Client: The target is 5-formyltetrahydrofolate cyclo-ligase from Coriobacteriales: MPSGPPGLPNLTGFDAPARKRELRGWARRVRDAEPARERAAADARVATRVRETFAWRRAGLVLAYLSFGSEVQTRGLVRDAWAAGKRVAVPRCDAAARRMAWVELDSLEGLVPGAFGIEEPPADAPALDDGRLGEDTVALVPGLLFDRAGMRLGYGGGYYDRFLAGFAGTSLGICRASQLVGSLAGLGALGPRDMPVDVVCAG

The starting nanobody is: EVQLVESGGGLVQPGRSLTLSCAASGFNPEDNLAGWYRQAPGKQRELVAAIDDDRTFYADSVKGRFTISRDNAKNSIYLQMNSLRPEDTALYYCAALYEAYLYKAYWGQGTQVTVSS

Co-folded model of the target and the binder:
Amino acid sequence: MPSGPPGLPNLTGFDAPARKRELRGWARRVRDAEPARERAAADARVATRVRETFAWRRAGLVLAYLSFGSEVQTRGLVRDAWAAGKRVAVPRCDAAARRMAWVELDSLEGLVPGAFGIEEPPADAPALDDGRLGEDTVALVPGLLFDRAGMRLGYGGGYYDRFLAGFAGTSLGICRASQLVGSLAGLGALGPRDMPVDVVCAG
Amino acid sequence: EVQLVESGGGLVQPGRSLTLSCAASGFNPEDNLAGWYRQAPGKQRELVAAIDDDRTFYADSVKGRFTISRDNAKNSIYLQMNSLRPEDTALYYCAALYEAYLYKAYWGQGTQVTVSS
């Protein structure tokens, strides 16, 4: 297993929300400080590990976030999925229902610029029906930190935890080795609603 | 319901200062990318300043004059605008990105800033 990132913050005296906030800030700084070349090399290793999983190889549908900033980059895996004859869907937030919807894409060329330069599907693109996320579905799950048990520290909205609770397919947490810690439970960084991923694909 | 409400706009003379505020409700913004856009008449909306955690970004036209800040206790984002110029006249919008990978941006209705003698 790769070692955890050096320089974890001192969390003594913080309550659980404060510990999560400190860890998120620290994790973002570590991720952003990695040189682009090193991030790209790590992302290539992550992609290899994803493609090697049984869940990816058998999947007919891939649920993938569209990476932003210094996140593990996913557009290569999206192209790989289409090249292998798989379908791809990306998330769209339903804030009123506090749920993710999934919008199928046929290409990256139909994405439109959004706020802060983030590409997004067209606003009126239809979402997949609730029942279409079957056992042959694989989900690429982002996060700021992961541990070996599959626990994840995300961005704080809880959308993936709610999604994972009802998901019948296989969840792949994707992260760089610098994002692995020994135990999120040991850091006091887990709550009762936090859902693990099935597999961590680290690189 | 997610809501962003701007305030603090107005008519000011060149060289003066103004502080814009953006109060957020309906989501937890502490990990969100947030910022200020402006749109002058007949021009495209442009990003003026952004803040993500402790890091800030400024358009070249406002560097050294404008400062973005965040107060998580008040769930608010601020734009301090110093040394205002007539070219800063625009409708100013607060924007926030609720978890980047969800592709959902939230916008305020805008607050007018007019810099004129």

How does it sit on the target?

Consultant: It has no reliably predicted placement. All structures and binding effects here are computed rather than measured. Residues are numbered sequentially along each chain, not by an antibody scheme.

Client: The first trial is p.Tyr101Glu, in the binder's CDR3 loop. What happens?

Consultant: With the starting pose uncertain, the tyrosine has no assignable contacts. Predicted affinity rises sharply, making this the running best. Glu101 lies against target Cys93 and Tyr159, where a slimmer, flexible side chain may fit more easily than a ring.

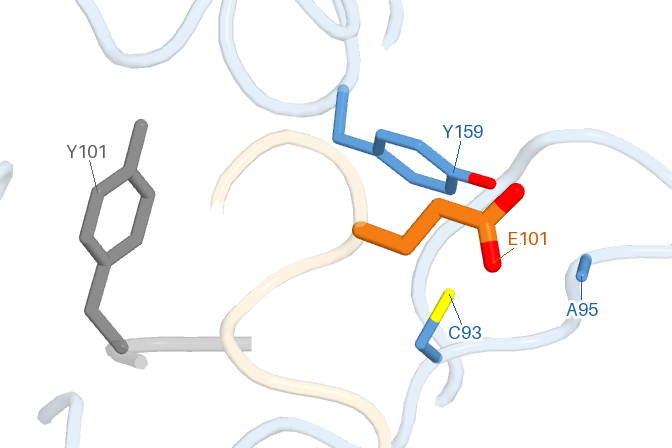
The p.Tyr101Glu site, with the old side chain gray, the new one orange, and target Cys93, Ala95 and Tyr159 blue. Only one of the repeated predictions is pictured each time, with dashes for its possible hydrogen bonds; the text follows the consensus of the predictions, so the two can differ.

Client: What about p.Leu97Ala, also in CDR3?

Consultant: Leu97 nestles against target Phe68, Phe116 and Ile118. The variant is expected to be a much weaker binder and is dropped. Alanine reaches only Phe116, probably leaving this hydrophobic patch underfilled.

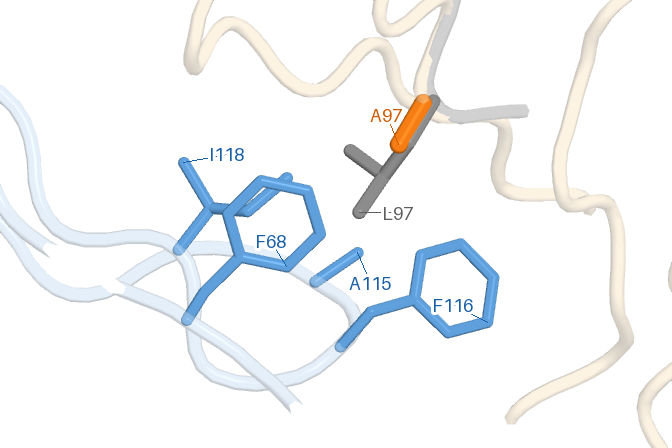
The p.Leu97Ala site with target Phe68, Phe116 and Ile118.

Client: And p.Glu99Ile, further along that loop?

Consultant: Glu99 rests on target Arg28 and Tyr155, forming a salt bridge with the arginine. The substitution is predicted to impair binding, so glutamate stays. Isoleucine only grazes both residues, apparently giving up the charge pair without compensating packing.

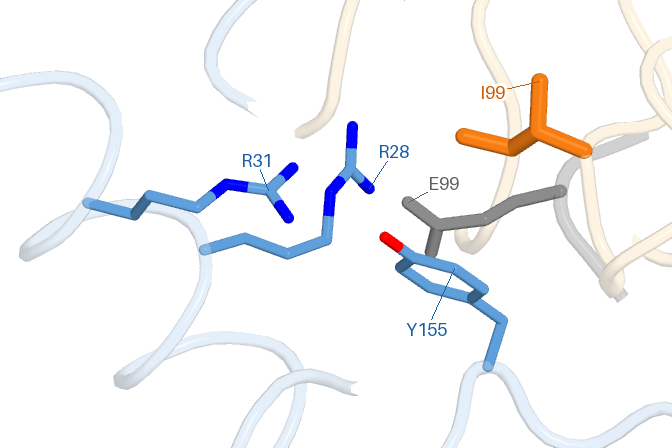
Target Arg28, Arg31 and Tyr155 around p.Glu99Ile.

Client: How does p.Leu97Tyr fare?

Consultant: It replaces the leucine on target Phe68, Phe116 and Ile118. Predicted affinity falls steeply, and the running best stands. Tyrosine keeps Phe68 and Ile118 but loses Phe116, suggesting that its long, flat shape suits the patch poorly.

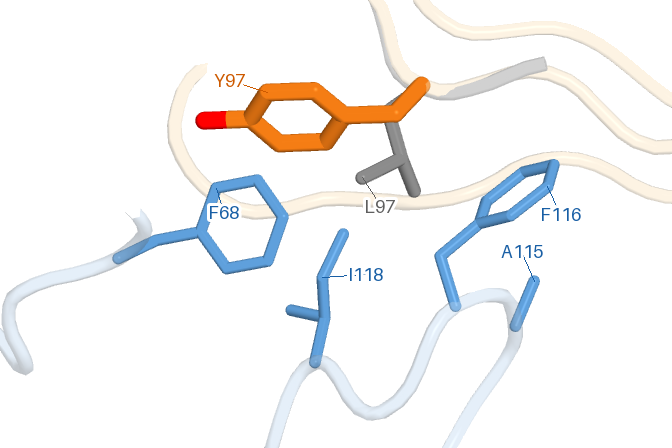
The p.Leu97Tyr site beside target Phe68, Phe116 and Ile118.

Client: What does p.Leu33Ile/p.Asp53Gly/p.Leu97Ala/p.Glu99Phe do?

Consultant: Leu33 in CDR1 touches target Phe68 and Phe116, and Asp53 in CDR2 touches target Arg29. Binder Leu97 covers the hydrophobic patch, while Glu99 meets target Arg28 and Tyr155. The combination greatly underperforms in silico and is set aside. Gly53 and Phe99 make no lasting contact, and positions 33 and 97 both lose target Phe68. Ala97 is a plausible cause, given its result alone, but the others may contribute.

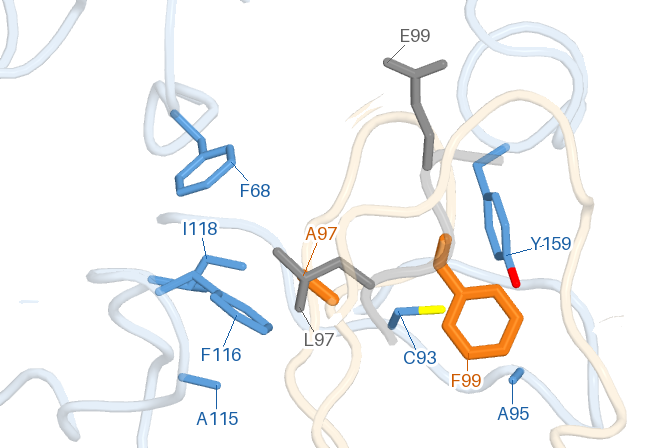
The p.Leu97Ala/p.Glu99Phe sites with target Phe68, Cys93, Phe116, Ile118 and Tyr159.

Client: And p.Leu33Ile by itself?

Consultant: The leucine leans on target Phe68 and Phe116. This variant is predicted to bind more tightly and becomes the running best. Isoleucine touches the same rings, so the contacts don't explain the gain, though branching nearer the backbone might improve the fit.

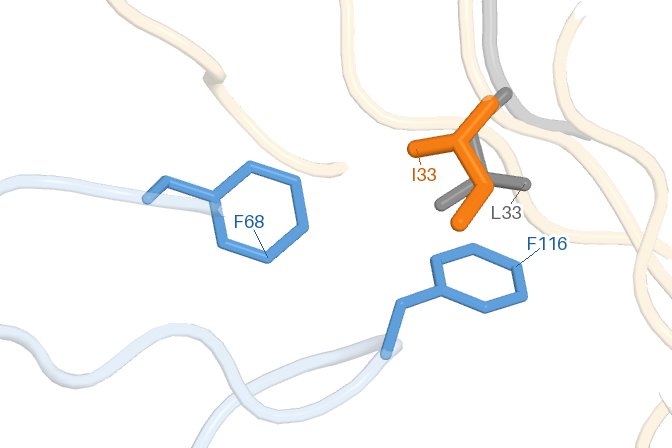
Target Phe68 and Phe116 beside p.Leu33Ile.

Client: What comes of p.Arg55Ile/p.Glu99Phe/p.Glu101Met/p.Tyr103Gly?

Consultant: Binder Arg55, in CDR2, and Glu99 form salt bridges with target Asp32 and Arg28, respectively. Glu101 touches target Tyr159, and Tyr103 in CDR3 spans target Phe68, Glu71 and Ile118. Predicted affinity falls, so none of these is kept. Ile55 and Gly103 disengage, and Met101 makes only glancing contacts. Phe99 does settle against target Arg28, Phe68 and Tyr155, but the losses presumably outweigh that.

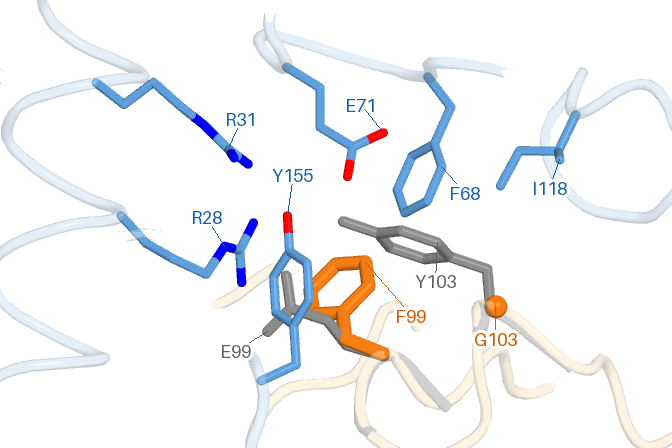
The p.Glu99Phe/p.Tyr103Gly sites with target Arg28, Phe68, Glu71, Ile118 and Tyr155.

Client: What about p.Asn28Thr in CDR1?

Consultant: Binder Asn28 has no consistent partner on the target. The variant underperforms in silico and is discarded. Threonine has no partner either, so the contacts leave this result unexplained.

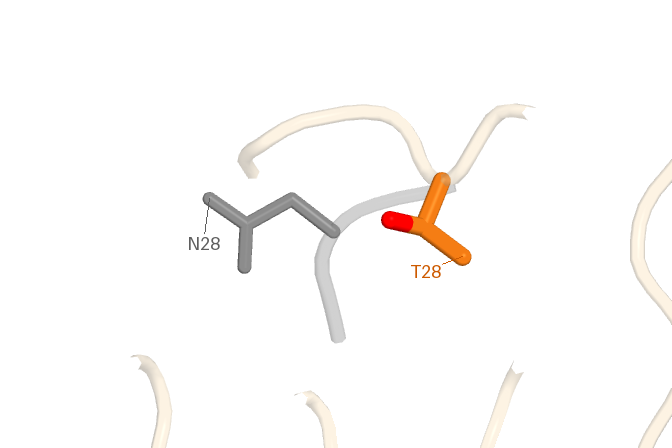
The p.Asn28Thr site, with no target residue near enough to draw.

Client: How does p.Pro29Phe/p.Asp53Gly/p.Phe57Thr/p.Glu99Tyr compare?

Consultant: Pro29 in CDR1 and Phe57 in CDR2 have no stable target contacts. Asp53 brushes target Arg29, and Glu99 still meets target Arg28 and Tyr155. This design is expected to be a stronger binder, and all four substitutions enter the running best.

Tyr99 fits against target Arg28, Phe68 and Tyr155, Gly53 skims that arginine, and Phe29 and Thr57 remain unengaged. Target Arg28 also gains a salt bridge with binder Asp52 and a hydrogen bond to the backbone of binder Asp31, while binder Ala100 meets target Tyr155. The ring may broaden packing while Asp52 takes over the charge pairing, but no single substitution can be credited.

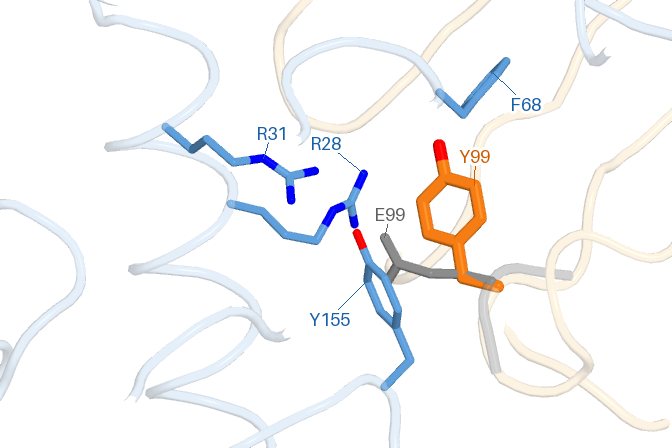
The p.Glu99Tyr site among target Arg28, Arg31, Phe68 and Tyr155.

Client: And p.Asp52Trp/p.Ala100Asn/p.Leu102Met/p.Tyr103Met?

Consultant: Asp52 in CDR2 pairs with target Arg28. In CDR3, Ala100 touches target Tyr155, and Leu102 contacts target Cys93, Met100 and Tyr159. Tyr103 lies on target Phe68 and Ile118 and hydrogen-bonds to Glu71. The set is predicted to impair binding severely and is not retained. The pose shifts: Trp52 meets target Phe68 and Gly69, Asn100 makes only faint contacts, Met102 loses target Met100, and Met103 keeps just target Ile118. Losing both polar links probably matters, though the effects cannot be separated.

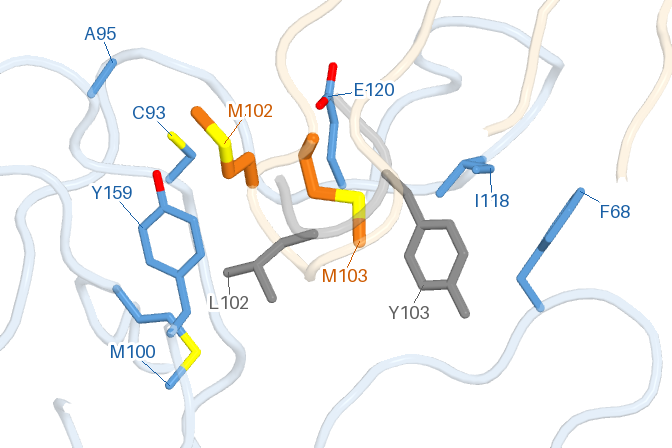
The p.Leu102Met/p.Tyr103Met sites with target Phe68, Cys93, Met100, Ile118 and Tyr159.

Client: What happens with p.Tyr103Ile alone?

Consultant: Tyr103 links target Phe68, Glu71 and Ile118. The variant is predicted to bind far more weakly, so tyrosine stays. Isoleucine retains only Phe68, suggesting that the site favors the ring's reach and the hydroxyl's hydrogen bond to Glu71.

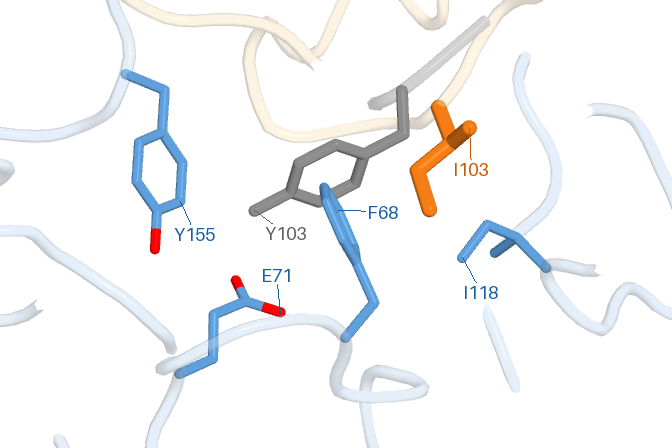
Target Phe68, Glu71, Ile118 and Tyr155 around p.Tyr103Ile.

Client: How does p.Leu97Tyr do on the present running best?

Consultant: Leu97 still contacts target Phe68, Phe116 and Ile118. Predicted affinity again falls sharply, and leucine remains. This time tyrosine loses Phe68. In both backgrounds, it seems unable to engage the whole patch as leucine does.

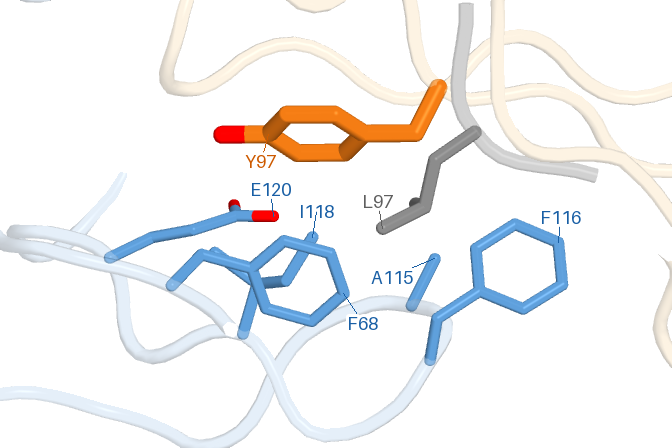
The p.Leu97Tyr site with target Phe68, Phe116, Ile118 and Glu120.

Client: What about p.Glu30Arg/p.Leu97Ala/p.Tyr99Ile/p.Glu101Ala?

Consultant: Glu30 in CDR1 grazes target Arg28, and Leu97 fills the hydrophobic patch. Tyr99 meets target Arg28, Phe68 and Tyr155, and Glu101 touches target Tyr159. This design underperforms heavily in silico and is dropped. In a shifted pose, Arg30 pairs with target Glu22 but approaches the like-charged Arg21. Ala97 keeps only target Phe116, Ile99 makes light contacts, and Ala101 moves to target Tyr65. Thinner central packing is a likely contributor.

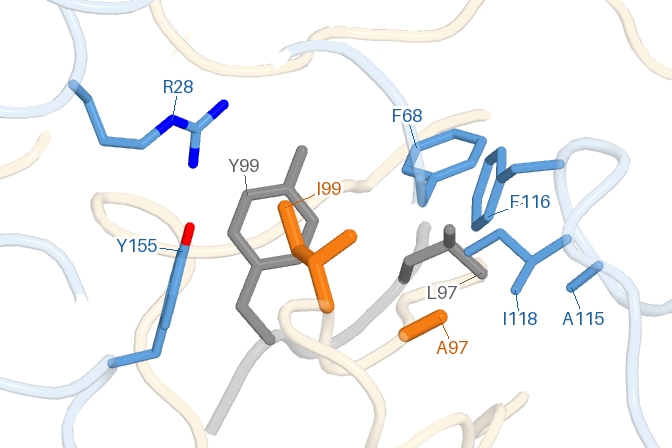
The p.Leu97Ala/p.Tyr99Ile sites with target Arg28, Phe68, Phe116, Ile118 and Tyr155.

Client: And p.Arg55His?

Consultant: Arg55 now hydrogen-bonds to the backbone of target Asp32. Predicted affinity is essentially unchanged, and the running best keeps arginine. Histidine makes no persistent contact, so that bond probably adds little.

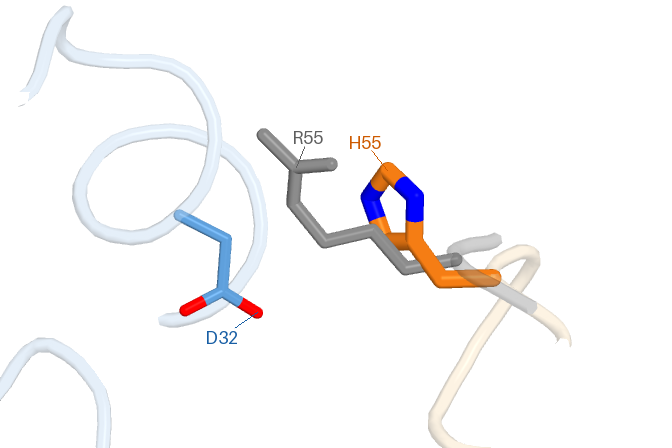
The p.Arg55His site beside target Asp32.

Client: What does p.Tyr99Pro do?

Consultant: It removes the ring lying on target Arg28, Phe68 and Tyr155. The variant is expected to be a weaker binder and is not adopted. Proline contacts target Cys93 and Tyr159 instead, while binder Leu97 loses target Phe68 and binder Tyr103 loses its packing against target Glu71. Proline's constrained backbone may reshape the loop.

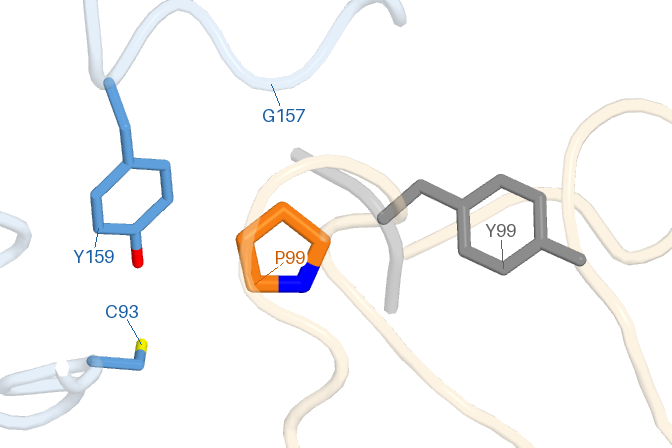
The p.Tyr99Pro site with target Cys93, Gly157 and Tyr159.

Client: Which design is best overall?

Consultant: The one carrying p.Pro29Phe/p.Leu33Ile/p.Asp53Gly/p.Phe57Thr/p.Glu99Tyr/p.Tyr101Glu. It has a confidently modelled interface and is predicted to bind far more tightly than the start.

Its sequence is: EVQLVESGGGLVQPGRSLTLSCAASGFNFEDNIAGWYRQAPGKQRELVAAIDGDRTTYADSVKGRFTISRDNAKNSIYLQMNSLRPEDTALYYCAALYYAELYKAYWGQGTQVTVSS

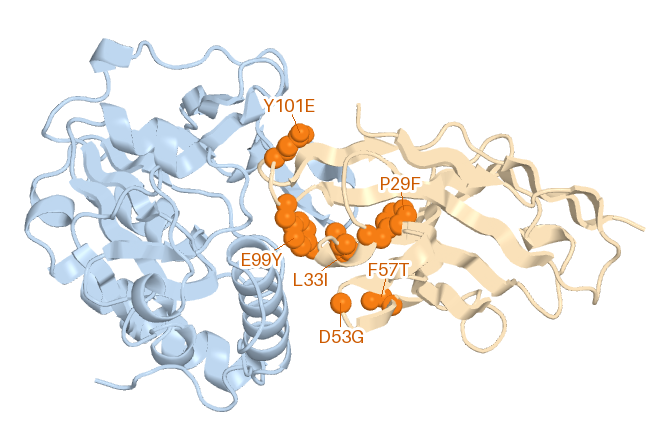
The final complex, with the target pale blue, the binder pale orange, and side chains that differ from the start as orange spheres.

Client: So what does this target want from a binder?

Consultant: The predictions favor closely fitted hydrophobic cover for target Phe68, Phe116 and Ile118. Binder Leu97 and Ile33 supply it, with Tyr37, Leu47, Ala50 and Ala95 also surrounding target Phe116. They favor tyrosine at binder position 103, reaching target Glu71, and glutamate over tyrosine at 101, beside target Tyr159.

Binder Tyr99 on target Arg28 and Tyr155, Asp52 paired with that arginine, and Leu102 against target Cys93 and Met100 also look useful, though much of that evidence comes from combined substitutions. Binder position 55 tolerates histidine. The predictions argue against alanine or tyrosine at 97, isoleucine or proline at 99, isoleucine at 103 and, for no evident reason, threonine at 28.